Designing a minibinder against barrier to autointegration factor 1

The target is barrier to autointegration factor 1 from Amphiprion: MVPLSSVRMSPTKKQRNFVSELIGDKPVTALPGVRPDLGKKLQQKGYERADKLLGRFLVMRRDTEAFSDWLRRTSGAKPHLATSCINALQEYCDNNL

The starting binder has 80 residues: MSKKLSKKERIKEYAKDLERIFKKLKKKFKKRLKNAKSSSEKKKELENFYKQLETVINAFGSVLDEEEASLFIKFLKALQ

Predicted starting complex, target first:
Amino acid sequence: MVPLSSVRMSPTKKQRNFVSELIGDKPVTALPGVRPDLGKKLQQKGYERADKLLGRFLVMRRDTEAFSDWLRRTSGAKPHLATSCINALQEYCDNNL
Amino acid sequence: MSKKLSKKERIKEYAKDLERIFKKLKKKFKKRLKNAKSSSEKKKELENFYKQLETVINAFGSVLDEEEASLFIKFLKALQ
């Protein structure tokens, strides 16, 4: 019996908005899992915009584990928040690129 | 992964990635344009296509320094 695996994995409103919209000049905090405290740390490292995180993901050739390690080392992101950010970036790329 | 890529080789791979993305965006654009029912819808699809391309170019450019960006543009021109 594994009813927990059948629990909804529906995306949050924030994730649905991010993956369905043009990124434009959105701030880094528009990404799921990037709360104000994480966003500030990323901004301090030069990643103030969502397109810069997308660029980093793309130059890492969409390697989710490498990007997760980089994100954690760069900003101290907790694993579950990093996962939310990575899932959104991956889905955006799958849907739009 | 068997070999570590040099800087020049990495930038060349980024250009190939952008070219592949461009081909996919163009294919999607052509399909959406075929299904568009009015001049207004066609104009909107063209605008969305260019905005998506701009987003990807800016994303790559935002993480490259000046030397890397110069190499990136050089390789993109060579792929045309």

The site on the target has a nonpolar stretch, Leu54, Gly55, Leu58 and Val59, bordered by the basic Lys52, Arg56, Arg61 and Arg62. It also takes in Leu22 and Ile23 on a loop, and the chain's end from Tyr92 to Leu97. The binder meets it with two helices, which we'll follow through rounds of changes, each compared with the best design so far, the reference. Every structure and every effect on binding here comes from computation, not experiment.

We begin with Ala59Tyr, on the binder's second helix, and the modelled interface is about as good as before. Alanine touches the target's Leu54. Tyrosine also reaches the target's Ile23, Asp51, Leu58 and Tyr92, hydrogen bonding to Tyr92 and the Ile23 backbone. But the binder's Gln52 and Thr55 lose their contacts in that area, so gains and losses may cancel. We keep alanine.

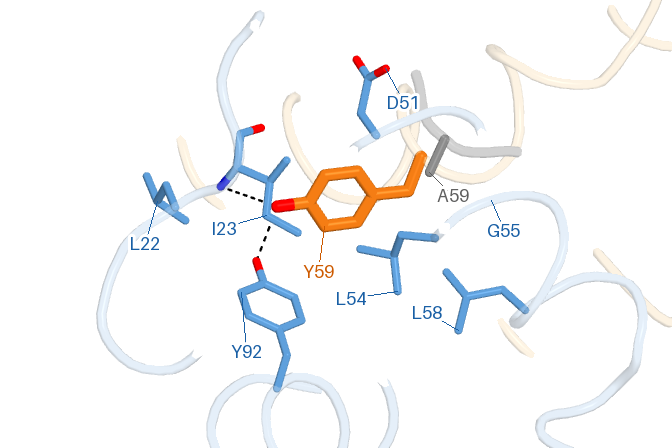
Ala59Tyr near the target's Ile23, Leu54 and Tyr92, with the old side chain gray, the new one orange and target residues blue. In every panel, a dashed line is a polar contact in that particular model; the discussion ignores those that don't recur across predictions.

Round two pairs Asp17Ser with Val63Arg, and the modelled interface deteriorates sharply, leaving no reliable placement for the binder. Asp17, on the first helix, only grazed the target's Arg61, while Val63, on the second, lay against the target's Gly55, Arg56 and Val59. Removing an acid and adding a base plausibly suits this positive surface poorly, though we can't separate the two.

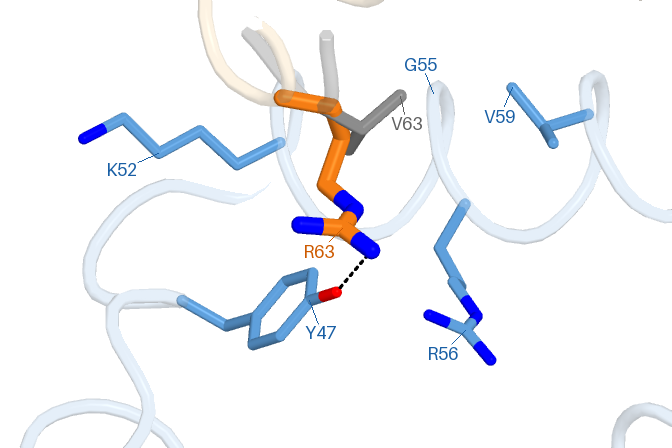
Val63Arg beside the target's Lys52, Gly55, Arg56 and Val59.

With Lys28Asn, on the first helix, the modelled interface holds level. Lysine donates a hydrogen bond to the backbone of the target's Asn95, whereas the shorter asparagine just brushes Asn96. That bond seems to contribute little, and the reference stays.

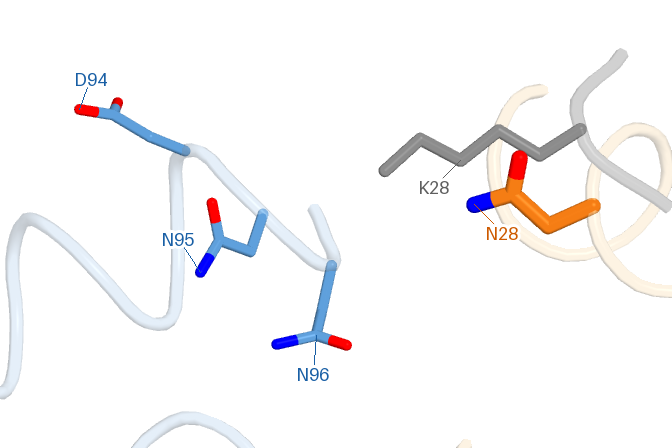
Lys28Asn by the target's Asp94, Asn95 and Asn96.

Next come Glu13Arg and Val56Gly, and the modelled interface improves. On the first helix, Glu13 hardly met the target's Arg61; arginine lies against it, despite their like charges, and hydrogen bonds to the target's Val59 backbone. On the second, glycine gives up valine's contact with the target's Leu97. The binder's Lys24 also stops packing on Leu97, and its Lys28 now bonds to the target's Asp94 backbone. Arginine's reach may help, or glycine may let the helices settle differently, but neither is tested alone. Both enter the new reference.

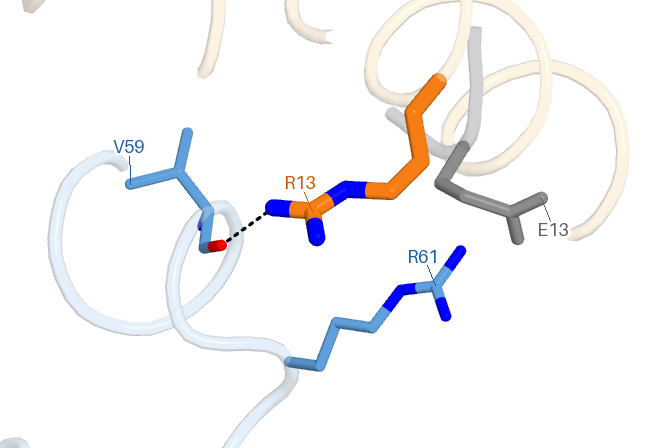
Glu13Arg with the target's Val59 and Arg61.

When we try Arg20Phe with Ala59Glu, the modelled interface deteriorates badly, and no dependable binding arrangement emerges. Arg20, on the first helix, sat near the target's Arg61, so phenylalanine should remove a repulsion. Glutamate, however, brings a charge to where alanine met the target's nonpolar Leu54. Burying that charge is a possible cause, though not an isolated one.

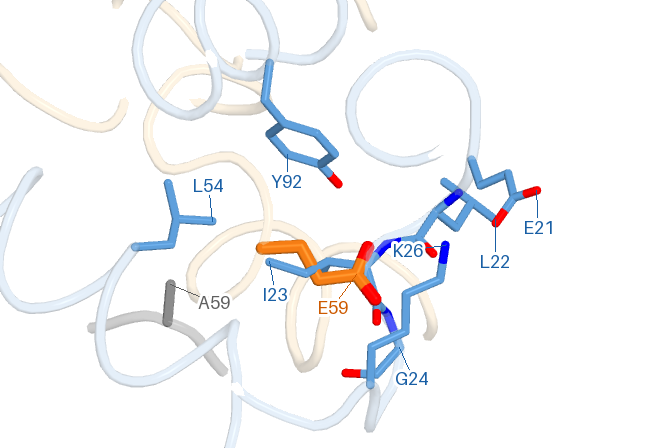
Ala59Glu, laid onto the earlier design's pose, near the target's Ile23, Leu54 and Tyr92.

Round six combines Ile21Gly and Lys51Met. The modelled interface deteriorates greatly, and the binder's position becomes uncertain. Ile21, on the first helix, covered the target's Leu97, and Lys51, on the second, rested on the target's Leu22. Methionine could imitate lysine's hydrocarbon stem, whereas glycine removes a nonpolar side chain and tends to loosen helices, so it is the likelier culprit.

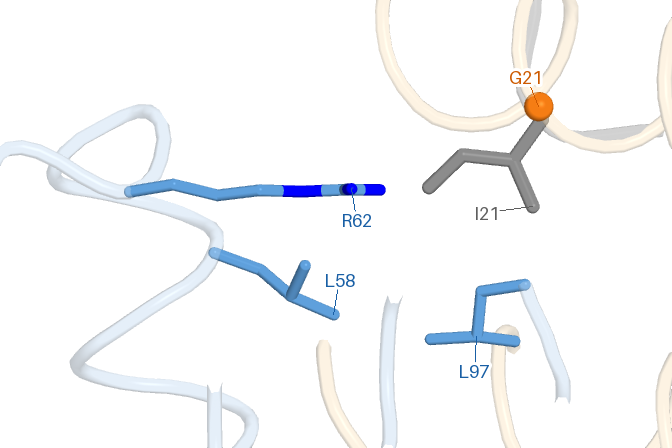
Ile21Gly, laid onto the earlier design's pose, with the target's Leu58, Arg62 and Leu97.

Phe60Ile and Val63Tyr follow, and the modelled interface deteriorates steeply, with no trustworthy complex. These second-helix neighbours covered the nonpolar stretch, Phe60 on the target's Leu58 and Val59, and Val63 on its Gly55 and Arg56. Replacing a broad ring with a branched side chain, and a small side chain with a ring, may spoil that fit at either position.

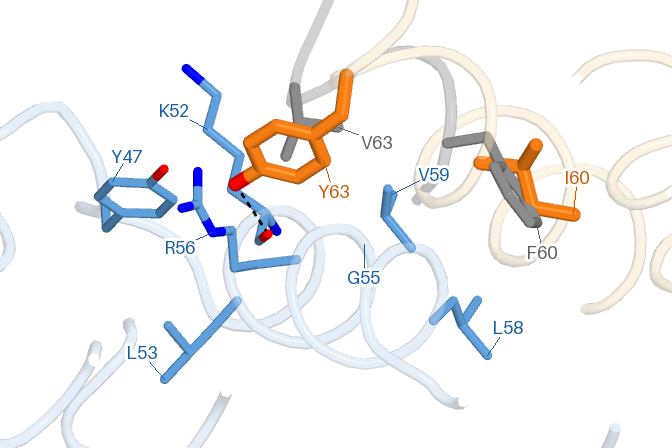
Phe60Ile and Val63Tyr facing the target's Gly55, Arg56, Leu58 and Val59.

Lys51Tyr comes alone, and the modelled interface deteriorates. Both side chains rest on the target's Leu22, so the contacts don't explain the loss. We keep lysine.

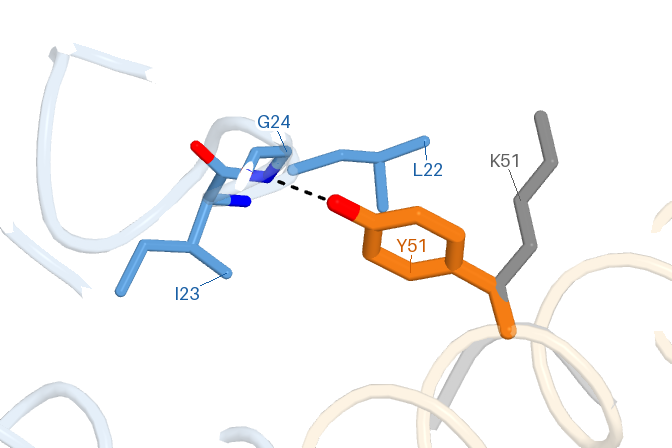
Lys51Tyr next to the target's Leu22, Ile23 and Gly24.

In round nine, Ala59Leu makes the modelled interface deteriorate severely, and the binder has no convincing placement. Leucine looks like a natural partner for the target's Leu54, which alanine touched. Yet size alone can't be the problem, since tyrosine was tolerated in the starting design. Perhaps branched leucine crowds a gap that a flat ring can accommodate with compensating hydrogen bonds.

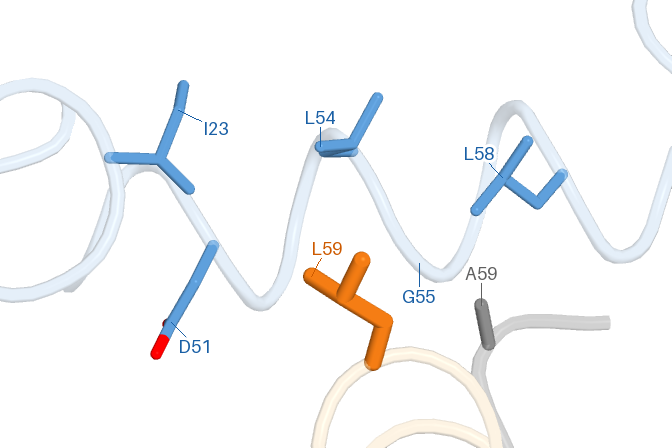
Ala59Leu among the target's Ile23, Asp51, Leu54 and Leu58.

Now take Lys28Tyr with Phe60Leu. The modelled interface deteriorates heavily, and the docking is unreliable. Lys28 bonded to the target's Asp94 backbone, and Phe60 lay across the target's Leu58 and Val59. Since asparagine was tolerated at 28, suspicion leans toward the lost phenyl ring, although a bulky tyrosine could cause trouble of its own.

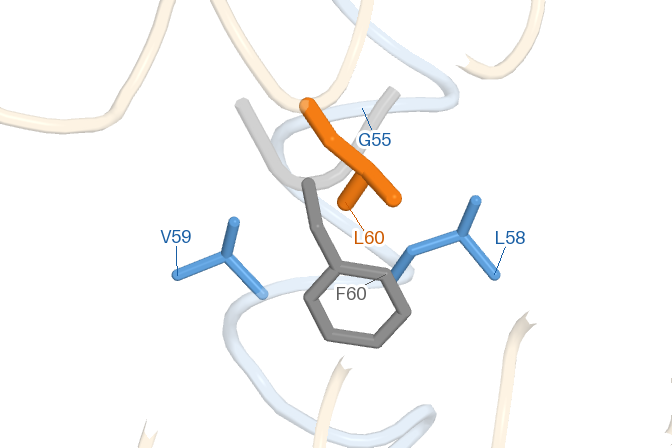
Phe60Leu opposite the target's Gly55, Leu58 and Val59.

For Ser62Leu with Val63Tyr, both on the second helix, the modelled interface deteriorates by a wide margin. Leucine touches the target's Lys52, as serine did. Tyrosine keeps valine's contacts with the target's Gly55 and Arg56, reaches its Tyr47, and hydrogen bonds to the backbone of Lys52 and Arg56. So added contacts need not mean a better interface, and here they don't explain the result. The extra bulk may keep the helix from seating well.

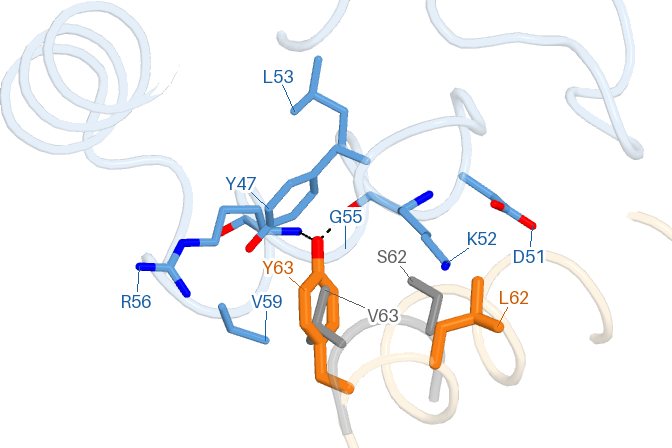
Ser62Leu and Val63Tyr against the target's Tyr47, Lys52, Gly55 and Arg56.

Round twelve brings Ala59Tyr together with Ser62Lys, and the modelled interface deteriorates drastically, with no credible arrangement. Alanine sat on the target's Leu54, and serine on its Lys52. Placing lysine against lysine suggests repulsion. Still, Tyr59 was tolerated only in an earlier reference, so we can't clear it.

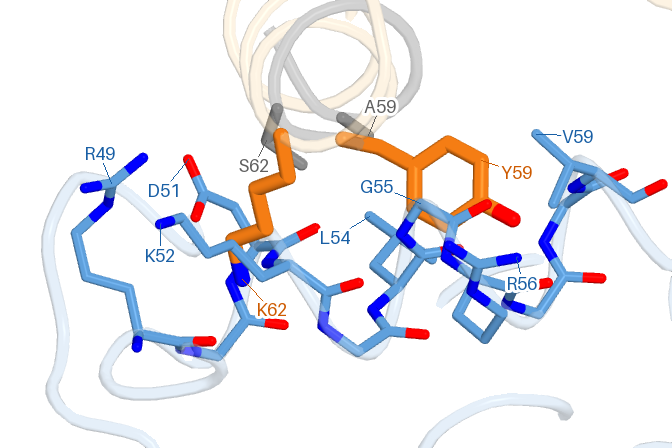
Ala59Tyr and Ser62Lys, laid onto the earlier design's pose, near the target's Asp51, Lys52 and Leu54.

With Gln52Asn, on the second helix, the modelled interface improves. In the reference, glutamine only skims the target's Asn95, Asn96 and Leu97. Asparagine, one carbon shorter, settles against Asn96 and hydrogen bonds to its backbone. The shorter, less flexible side chain probably holds its amide in a better position. We carry it forward as part of the new reference.

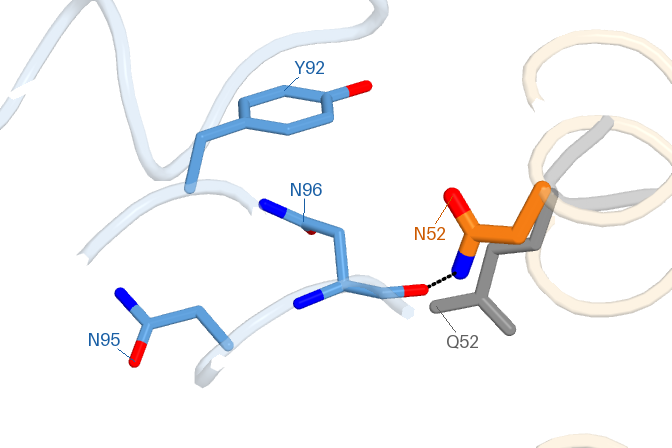
Gln52Asn with the target's Tyr92, Asn95 and Asn96.

On the first helix we try Tyr14Leu and Ile21Tyr. The modelled interface deteriorates markedly, and the binder's placement is again in doubt. Tyr14 lay on the target's Val59, and Ile21 on its Leu97. Leucine may cover too little, or tyrosine may fit poorly where isoleucine did; the pair can't tell us which.

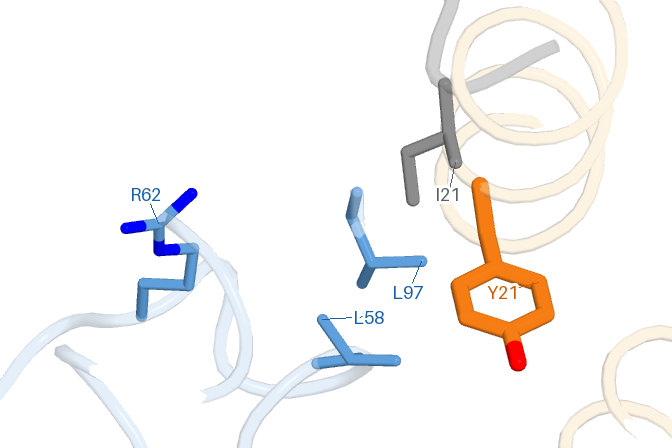
Ile21Tyr near the target's Leu58, Arg62 and Leu97.

Lys24Arg, also on the first helix, leaves the modelled interface essentially unchanged. Lysine scarcely reaches the target's Leu97, while arginine lies against it and hydrogen bonds to the backbone of the target's Cys93, Asp94 and Leu97. Such bonds may merely replace bonds to water. Lysine stays.

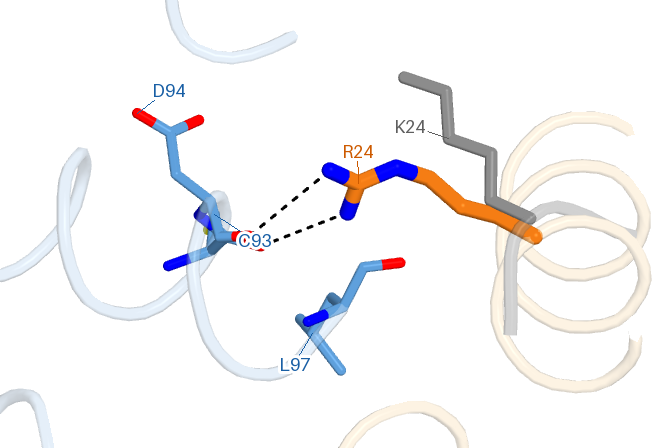
Lys24Arg by the target's Cys93, Asp94 and Leu97.

Round sixteen pairs Ala59Lys with Phe60Leu, and the modelled interface deteriorates dramatically, with no reliable complex. Lysine brings length and charge to where alanine met the target's Leu54, and leucine removes the ring from the target's Leu58 and Val59. Either could be responsible.

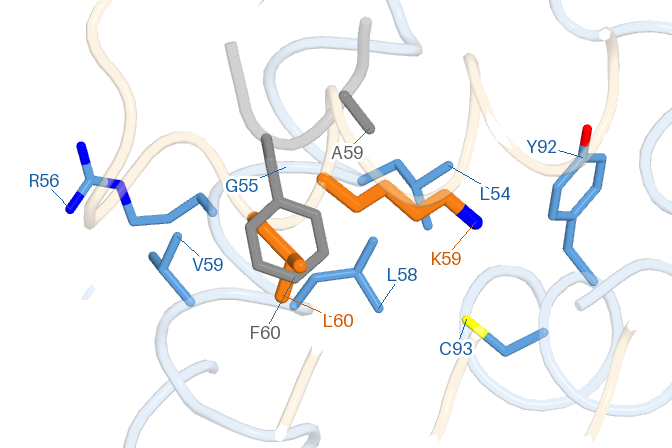
Ala59Lys and Phe60Leu, laid onto the earlier design's pose, facing the target's Leu54, Leu58 and Val59.

The best design carries Glu13Arg, Gln52Asn and Val56Gly. Its modelled interface is confidently predicted and greatly improved over the start, and its sequence is: MSKKLSKKERIKRYAKDLERIFKKLKKKFKKRLKNAKSSSEKKKELENFYKNLETGINAFGSVLDEEEASLFIKFLKALQ

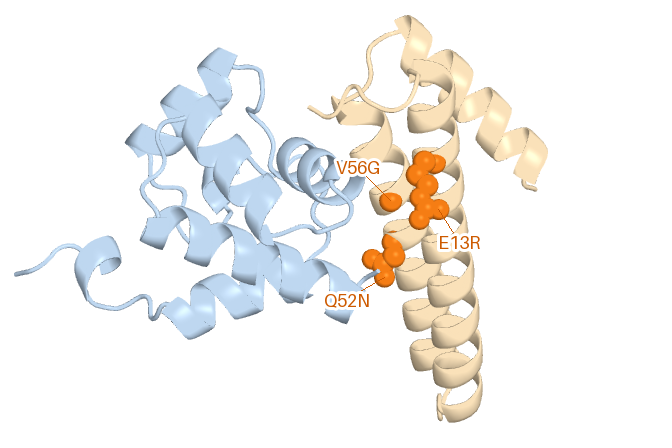
The whole final complex, with the target pale blue, the binder pale orange and the side chains that differ from the start as orange spheres.

So what does this target want? The predictions favor a close-fitting nonpolar centre: the binder's small Ala59 on the target's Leu54, aromatic Phe60 and Tyr14 over its Leu58 and Val59, and compact Ser62 and Val63 along its Lys52 to Arg56. To the sides, the binder's Ile21 and Leu25 cover the target's Leu97, and its Lys51 and Thr55 meet the target's Leu22 and Ile23. Much of this evidence comes from paired changes, so individual preferences are tentative.

Around the edge, the predictions favor a short amide at binder position 52, bonding to the target's Asn96 backbone, and Arg13 in combination with Gly56. In the best design Arg13 lies against the target's Arg61, which also forms a salt bridge with the binder's Asp17. Positions 24 and 28 tolerate the polar alternatives tried alone. The models argue against leucine at 59 and tyrosine at 51 and, less directly, against losing the ring at 60, replacing Ile21, or adding bulk or charge at 59, 62 and 63.